The starting design is a three-helix minibinder of 74 residues, set against a PDZ domain-containing protein from Bacillariaceae. Effects on binding, like the structures behind them, come from a prediction model and not from experiments.

Target sequence: MPASVVDNIERPEVEGKTIMDPMPGEKYVEYSKDGADGDRKSKVDSGLDIERKPGHGNRIYLAKVQHPAPAHNLAVGDRLVALNDKKIEDYPNLDAIRDEFATKNVVRMVVDPTMLR

Starting binder sequence: SAMRAEFEEWSDEDLREFARQLGEVIARHRREFRRRVGGLGEADIRKARTYDRYYTRQLNILRRIIARRRAAAA

A model of the two together, with the target as the first chain:
Amino acid sequence: MPASVVDNIERPEVEGKTIMDPMPGEKYVEYSKDGADGDRKSKVDSGLDIERKPGHGNRIYLAKVQHPAPAHNLAVGDRLVALNDKKIEDYPNLDAIRDEFATKNVVRMVVDPTMLR
Amino acid sequence: SAMRAEFEEWSDEDLREFARQLGEVIARHRREFRRRVGGLGEADIRKARTYDRYYTRQLNILRRIIARRRAAAA
């Protein structure tokens, strides 16, 4: 009994909210990465890259923020919380996230700008 | 929890900086809540309390790890 009380702080599920609704301190960011002719299947550079930081477990941070990603809303060091209706931890690996960036024309994300240096 | 285990891997510097920033998030959230509370319904009040509890629990975990590490280094 006492051991089960110790726990278990996960990002809360809140009635009437989805994983794409930012919590206080988080940001929702959405942009179209292509200026090309409206071809929704175009593989255009998203302007984003990601990394894991040593010692930070499975946390995933933006490592690159360049055009067409909106640099006024995103910054290197922002933590990726959710991408295109999925929790970031539900992607199997970094390459799956990179594939999502590469294959989707509209990038929708929740980030946490509570930054670590 | 998974969150506690994750924080246990962080450097002292990262723990302290994150705790500082989280304190700022909590303070902002509480100020915004105080400004709005008279116009909030019960559901919105529950949401605000849920967010506050989540962040406060994180901060408490961070502070306990920091304190434990300080004690161990002495």
């Amino acid at each position: 009994m006492p051991a089960s009380v110790v726990d278990n702080i996960e990002r809360p599920e809140v009635e009437g909210k989805t994983i794409m609704d930012p919590m206080p301190g988080e940001k929702y960011v959405e942009y179209s990465k292509d200026g090309a002719d409206g071809d929704r299947k175009s593989k255009v550079d998203s302007g984003l890259d990601i990394e894991r930081k040593p010692g930070h477990g499975n946390r995933i941070y933006l490592a690159k923020v360049q055009h067409p990603a909106p640099a006024h809303n995103l910054a290197v060091g922002d933590r990726l919380v959710a991408l295109n209706d999925k929790k970031i931890e539900d992607y199997p690996n970094l390459d799956a996230i990179r594939d999502e960036f590469a294959t989707k024309n509209v990038v929708r994300m929740v980030v946490d700008p509570t930054m670590l240096r | 929890s998974a969150m506690r285990a994750e924080f246990e891997e962080w450097s002292d510097e990262d723990l302290r900086e994150f705790a500082r920033q989280l304190g700022e998030v909590i303070a902002r959230h509480r100020r915004e809540f105080r400004r709005r509370v008279g116009g909030l319904g019960e559901a919105d009040i529950r949401k605000a309390r849920t967010y506050d509890r989540y962040y406060t629990r994180q901060l408490n975990i961070l502070r306990r790890i920091i304190a434990r590490r300080r004690a161990a280094a002495a």

The binder rests mostly on target loops. Helix 1 and the loop after it meet target Gly55, His56 and Arg59. Helix 2 runs past target Thr114 and Met115 toward Pro24 and Gly25, while helix 3 covers target Ile9 to Glu15, Met23 and Pro24. Each mutant alters the incumbent, the best binder so far, and is compared with it.

## Mutant 1: F18M + Y54L

Binder Phe18 rests on target Thr114, and binder Tyr54 covers target Ile9 to Pro12 and Met23. The mutant comes out far behind in the prediction, with no reliable placement on the target. Flexible methionine and shorter leucine may be poor substitutes for flat rings, though either could be responsible.

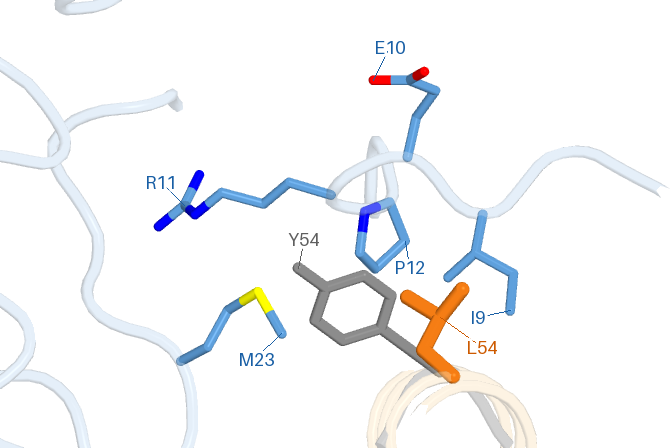
Y54L overlaid on the earlier pose beside target Ile9 to Pro12 and Met23, with the old side chain gray, the new one orange and target residues blue. Throughout, dashed lines are the polar contacts of just the one model drawn; the text counts only contacts that most of the models share.

## Mutant 2: Q21V + T50Q

Binder Gln21 touches target Thr114 and Met115, hydrogen bonding to the latter's backbone, and binder Thr50 sits on target Pro12. Predicted binding is much weaker, and the pose becomes uncertain. Valine's side chain cannot hydrogen bond, and glutamine may fit poorly against the proline.

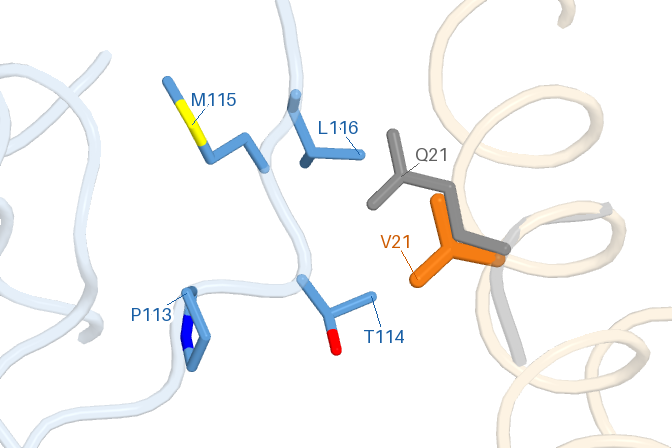
Q21V overlaid on the earlier pose, with target Pro113 to Leu116.

## Mutant 3: E6K

Binder Glu6 lies against target His56 and forms a salt bridge with target Arg59. With this mutation alone, the binder is predicted to bind far more weakly and finds no dependable pose. Lysine probably turns the attraction to Arg59 into repulsion.

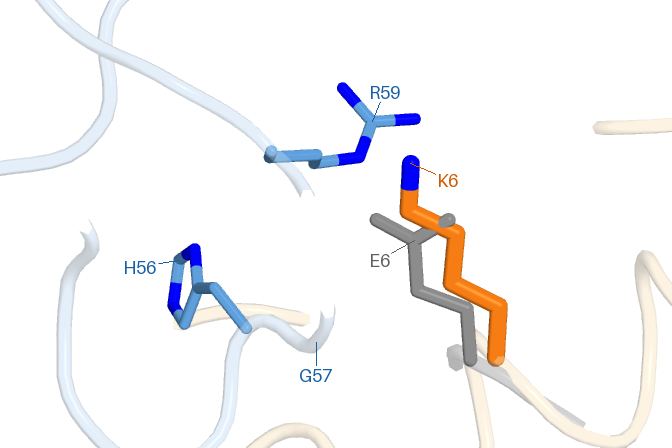
E6K overlaid on the earlier pose, near target His56, Gly57 and Arg59.

## Mutant 4: W10R + E17S

Binder Trp10 leans on target His56 and Arg59, whereas binder Glu17 has no lasting target contact. The pair comes out far behind in the prediction, without a trustworthy pose. W10R is the likelier cause, since it replaces an aromatic surface with a positive charge beside Arg59.

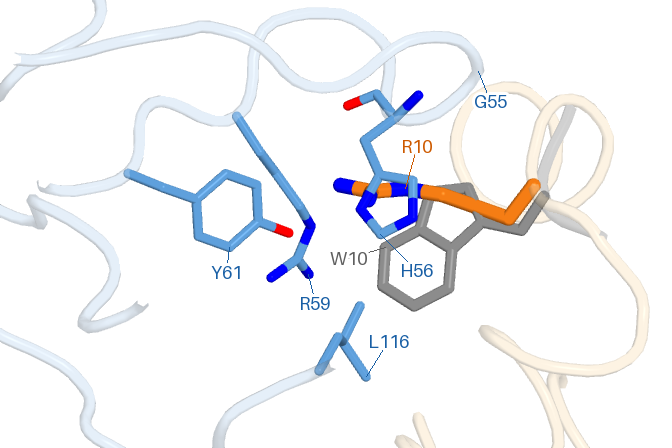
W10R overlaid on the earlier pose, with target Gly55, His56 and Arg59.

## Mutant 5: E6Q + W10Y

Binder Glu6 and Trp10 both contact target His56 and Arg59. Predicted binding is far weaker, and no clear pose emerges. Glutamine keeps glutamate's shape but cannot form its salt bridge, which may be explanation enough. Tyrosine's own effect cannot be separated out.

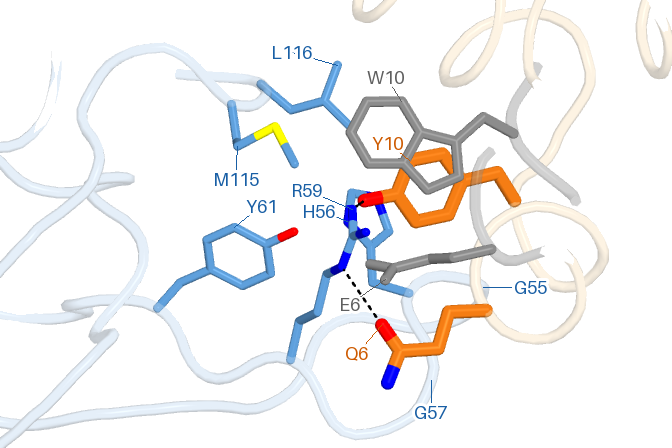
W10Y and E6Q, with target Gly55 to Gly57 and Arg59.

## Mutant 6: W10F + Q21R

Binder Trp10 sits on target His56 and Arg59, and binder Gln21 on target Thr114 and Met115. This mutant is predicted to bind more tightly and becomes the incumbent.

Phe10 keeps the old contacts, adds target Met115 and makes a backbone-to-backbone hydrogen bond with target Gly55. Arg21 touches target Thr114 and Arg117, bonding to the latter's backbone, and binder Glu6 gains a hydrogen bond to the backbone of target Asn58. The smaller ring may let the loop settle closer, while arginine reaches farther, but the credit belongs to the pair.

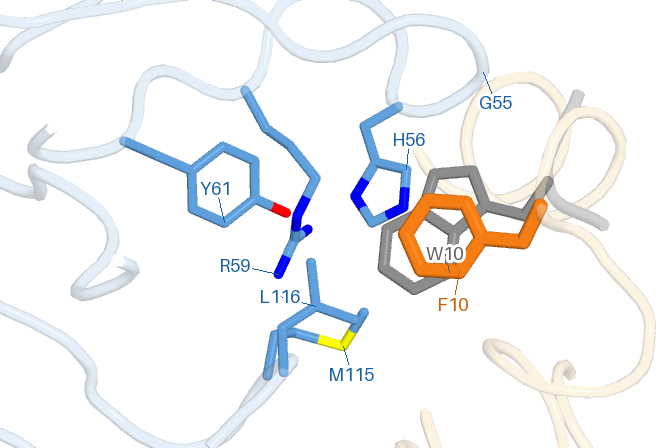
W10F among target Gly55, His56, Arg59 and Met115.

## Mutant 7: F18Y + K47Q

Binder Phe18 now lies on target Thr114 and Met115. Binder Lys47 touches target Val14 and hydrogen bonds to the backbone of target Glu15. The mutant comes out ahead in the prediction, and both mutations are carried forward. Tyr18 keeps the same partners and Gln47 retains only Val14, so the contacts do not explain the gain.

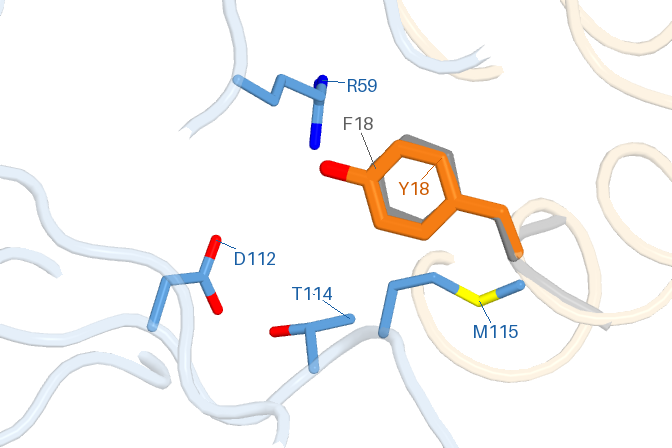
F18Y beside target Arg59, Asp112, Thr114 and Met115.

## Mutant 8: V25Y + Y55K

Binder Val25 rests on target Gly25. Binder Tyr55 covers target Met23 and Pro24 and hydrogen bonds to the proline's backbone. Predicted binding is much weaker.

Tyr25 now bonds to that backbone and touches target Gly25 and Thr114, while Lys55 forms a salt bridge with target Asp112. These polar contacts probably fail to replace a ring over Met23 and Pro24, and the bulk at binder position 25 may also cost something.

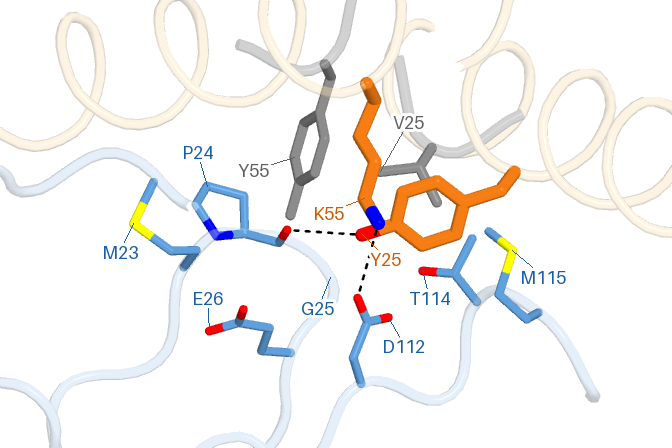
Y55K and V25Y, with target Met23 to Glu26, Asp112 and Thr114.

## Mutant 9: F10W + Y54Q

Binder Phe10 contacts target Gly55, His56 and Arg59, and binder Tyr54 spans target Ile9 to Pro12 and Met23. The result is predicted to bind more weakly.

Trp10 touches target His56, Arg59 and Met115 but lacks the backbone bond to Gly55. Gln54 reaches only target Glu10 and Pro12, and binder Met3 and Ile61 leave target Ile9. Both the loop and the nonpolar patch appear to loosen.

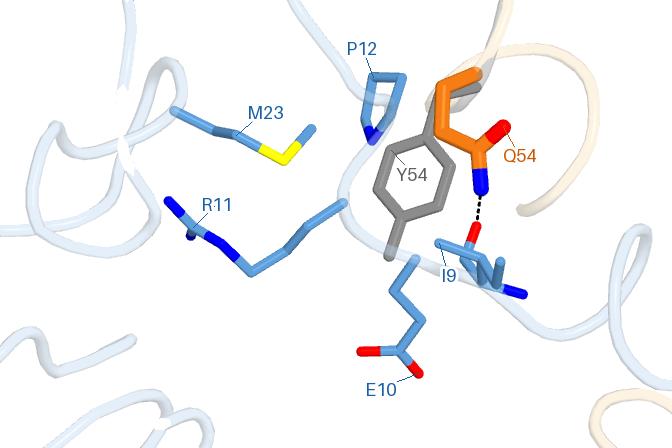
Y54Q against target Ile9 to Pro12 and Met23.

## Mutant 10: R4K + F10H

Binder Arg4 only grazes target Asp7, while binder Phe10 lies on target His56 and Arg59 and bonds to Gly55. In the prediction, this mutant comes out far behind.

Lys4 has no lasting contact. His10 hydrogen bonds to His56 but gives up Gly55 and Arg59, and binder Asp14 loses its own bond to His56. The small polar ring is the likelier cause, as it seems to disturb the whole cluster.

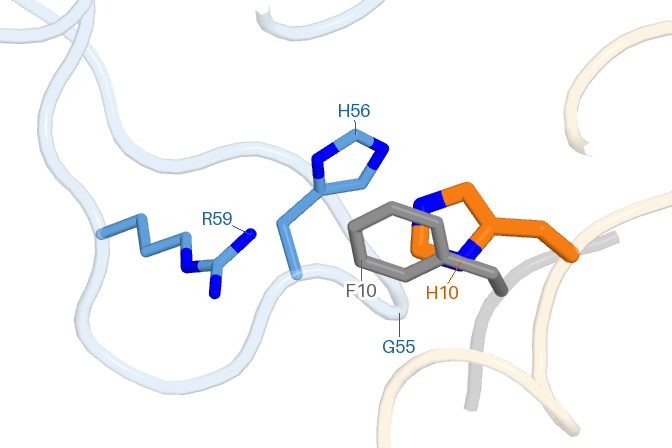
F10H with target Gly55, His56 and Arg59.

## Mutant 11: V25W + T50S

Binder Val25 meets target Gly25, and binder Thr50 meets target Pro12. The mutant is predicted to bind far more weakly.

Trp25 spreads onto target Pro24, but Ser50 hardly reaches Pro12, and binder Met3 leaves target Ile9. Threonine's methyl group may be missed, or the large ring may prop the binder away from the target.

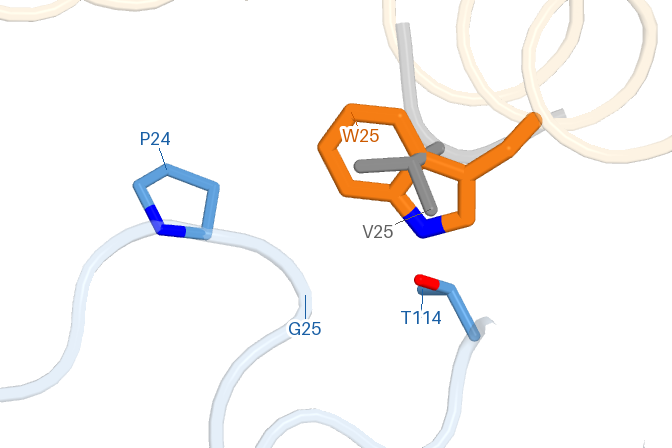
V25W near target Pro24, Gly25 and Thr114.

## Mutant 12: R21H + Y51F

Binder Arg21 touches target Thr114, close to the like charge of target Arg117. Binder Tyr51 covers target Pro12, Val14, Met23 and Pro24. Predicted binding is weaker.

His21 keeps Thr114 and hydrogen bonds to target Asp112, and Phe51 keeps all of tyrosine's partners. The contacts offer no clear reason for the decline.

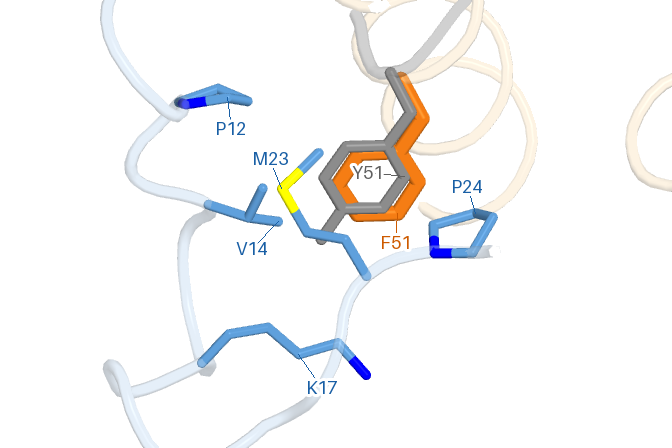
Y51F among target Pro12, Val14, Lys17, Met23 and Pro24.

## Mutant 13: F7W + L22H

Binder Phe7 just brushes target Arg59, as binder Leu22 does target Thr114. The pair comes out behind in the prediction.

Trp7 remains marginal and His22 has no stable contact, although binder Tyr18 gains a hydrogen bond to Arg59. The mutations may upset packing between the binder's own helices, but the interface contacts leave this open.

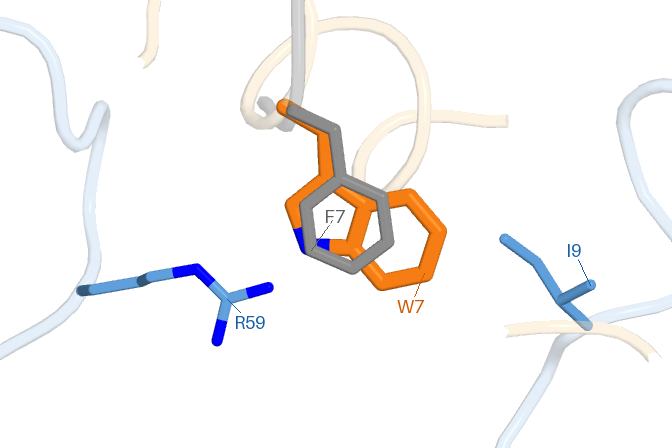
F7W with target Ile9 and Arg59.

## Mutant 14: E6R + Y54H

Binder Glu6 pairs with target Arg59 and bonds to the backbone of target Asn58. Binder Tyr54 lies across target Ile9 to Pro12 and Met23. Predicted binding is far weaker, with no credible pose. Arginine probably repels Arg59, as lysine seemed to, and histidine may cover the nonpolar patch poorly.

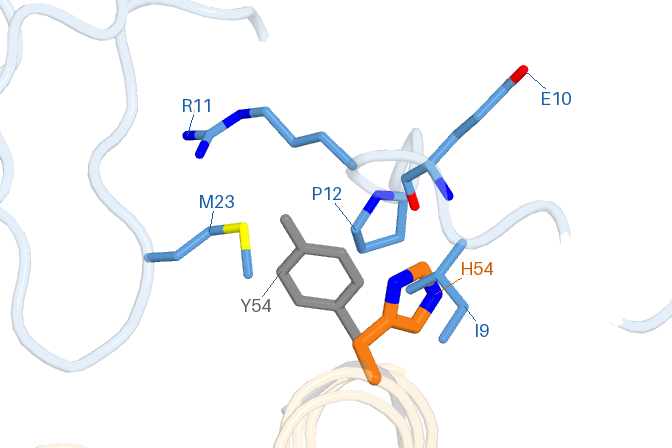
Y54H overlaid on the earlier pose, with target Ile9 to Pro12 and Met23.

## Mutant 15: Y18S + Q47A

Binder Tyr18 rests on target Thr114 and Met115, and binder Gln47 on target Val14. This version is predicted to bind more weakly. Both short replacements make only glancing contact with those partners. Binder Phe7 gains contact with Met115, which apparently does not make up for the lost packing.

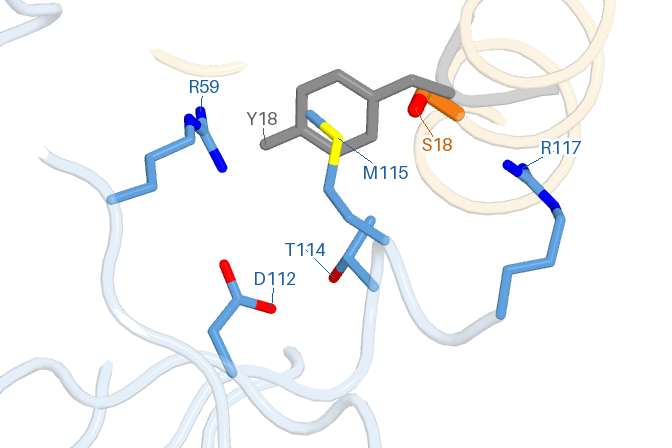
Y18S beside target Asp112, Thr114, Met115 and Arg117.

## Mutant 16: Q47A

Binder Gln47, which touches target Val14, is now changed by itself. The mutant comes out ahead in the prediction and becomes the incumbent, which points to Y18S as the liability in mutant 15.

Ala47 scarcely meets Val14. Elsewhere, binder Glu13 gains a salt bridge with target Arg117, and binder Arg21 bonds to the backbone of target Leu116. Alanine may steady helix 3 or allow a slightly different seating.

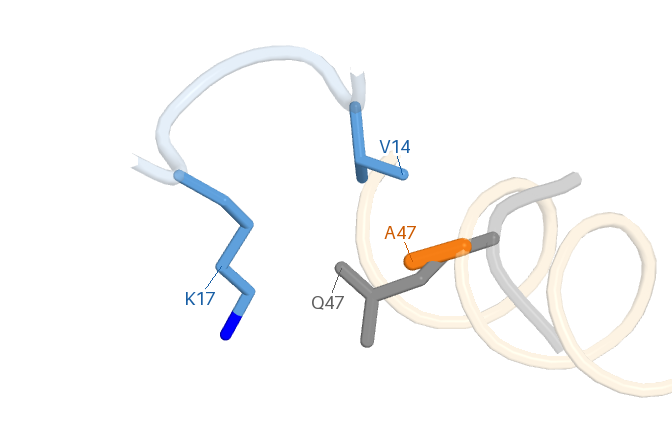
Q47A near target Val14 and Lys17.

## Mutant 17: Y54F

Binder Tyr54 covers target Ile9 to Pro12 and Met23. Predicted binding is essentially unchanged, and the incumbent keeps tyrosine.

Phe54 holds the same contacts, suggesting that the ring does the work and the hydroxyl adds little. Binder Arg21 loses its bond to target Leu116 at no evident cost.

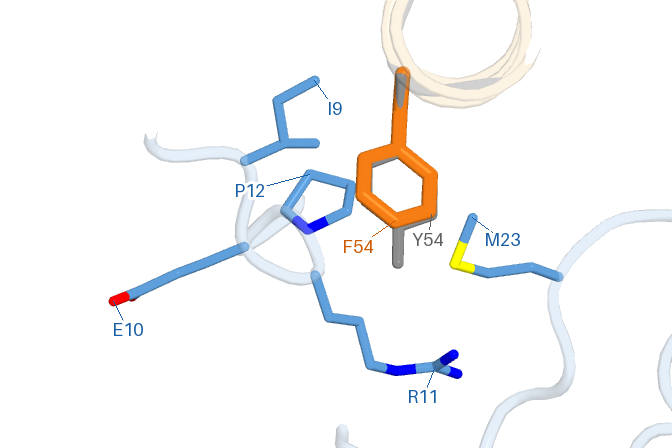
Y54F over target Ile9 to Pro12 and Met23.

## Mutant 18: E13L + H29Y

Binder Glu13 forms a salt bridge with target Arg117, and binder His29 touches target Pro24. Predicted binding is weaker.

Tyr29 stays on Pro24, but Leu13 makes no lasting contact, and binder Arg21 again loses its bond to target Leu116. Since that bond seemed dispensable in mutant 17, the missing salt bridge is the likelier cause.

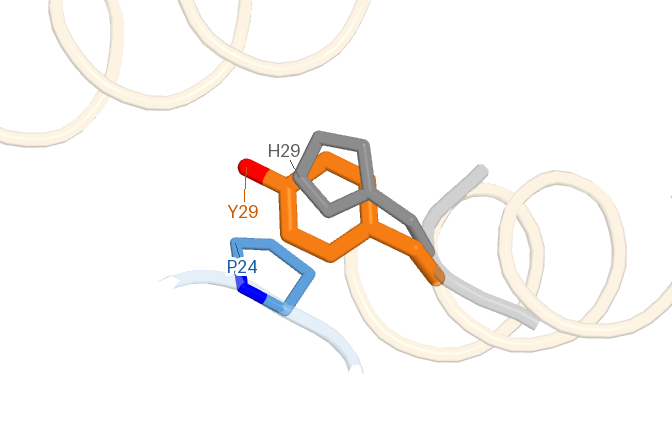
H29Y beside target Pro24.

## The final design and what the target wants

The best design is mutant 16, carrying W10F + F18Y + Q21R + K47A relative to the start. It is predicted to bind far more tightly than the starting design, with a confidently modelled interface.

Final binder sequence: SAMRAEFEEFSDEDLREYARRLGEVIARHRREFRRRVGGLGEADIRAARTYDRYYTRQLNILRRIIARRRAAAA

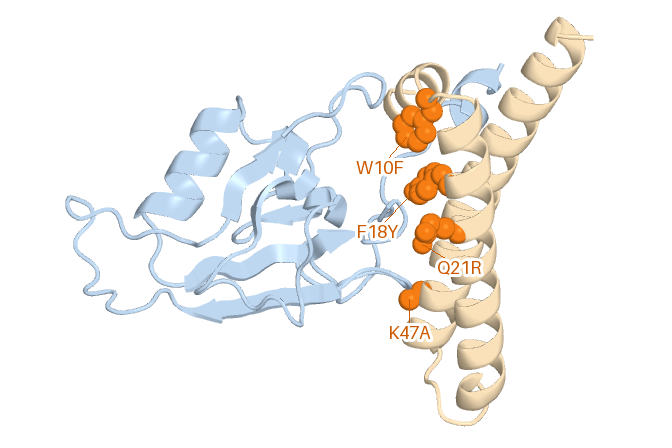
The whole final complex, with the target pale blue, the binder pale orange and side chains that differ from the start as orange spheres.

The predictions favor acidic side chains facing the target's arginines: binder Glu6 at Arg59 and, less certainly, binder Glu13 at Arg117. They also favor aromatic rings on the target's loops. Phenylalanine suits binder position 10, against target His56, Arg59 and Met115. Binder position 18 needs more bulk than serine over target Thr114 and Met115, with tyrosine in the best design. Tyrosine or phenylalanine serves at binder position 54, across target Ile9 to Pro12 and Met23, while binder Tyr51 and Tyr55 cover target Met23 and Pro24.

At the edges, the favored binder has arginine at position 21 by target Thr114, threonine at 50 on target Pro12 and a small alanine at 47 near target Val14.

The clearest thing to avoid is a positive charge at binder position 6. Mutants with arginine or histidine at 10, large rings at 25, or no six-membered ring at 54 or 55 also come out behind in the predictions, though each of those changes is seen only alongside another mutation.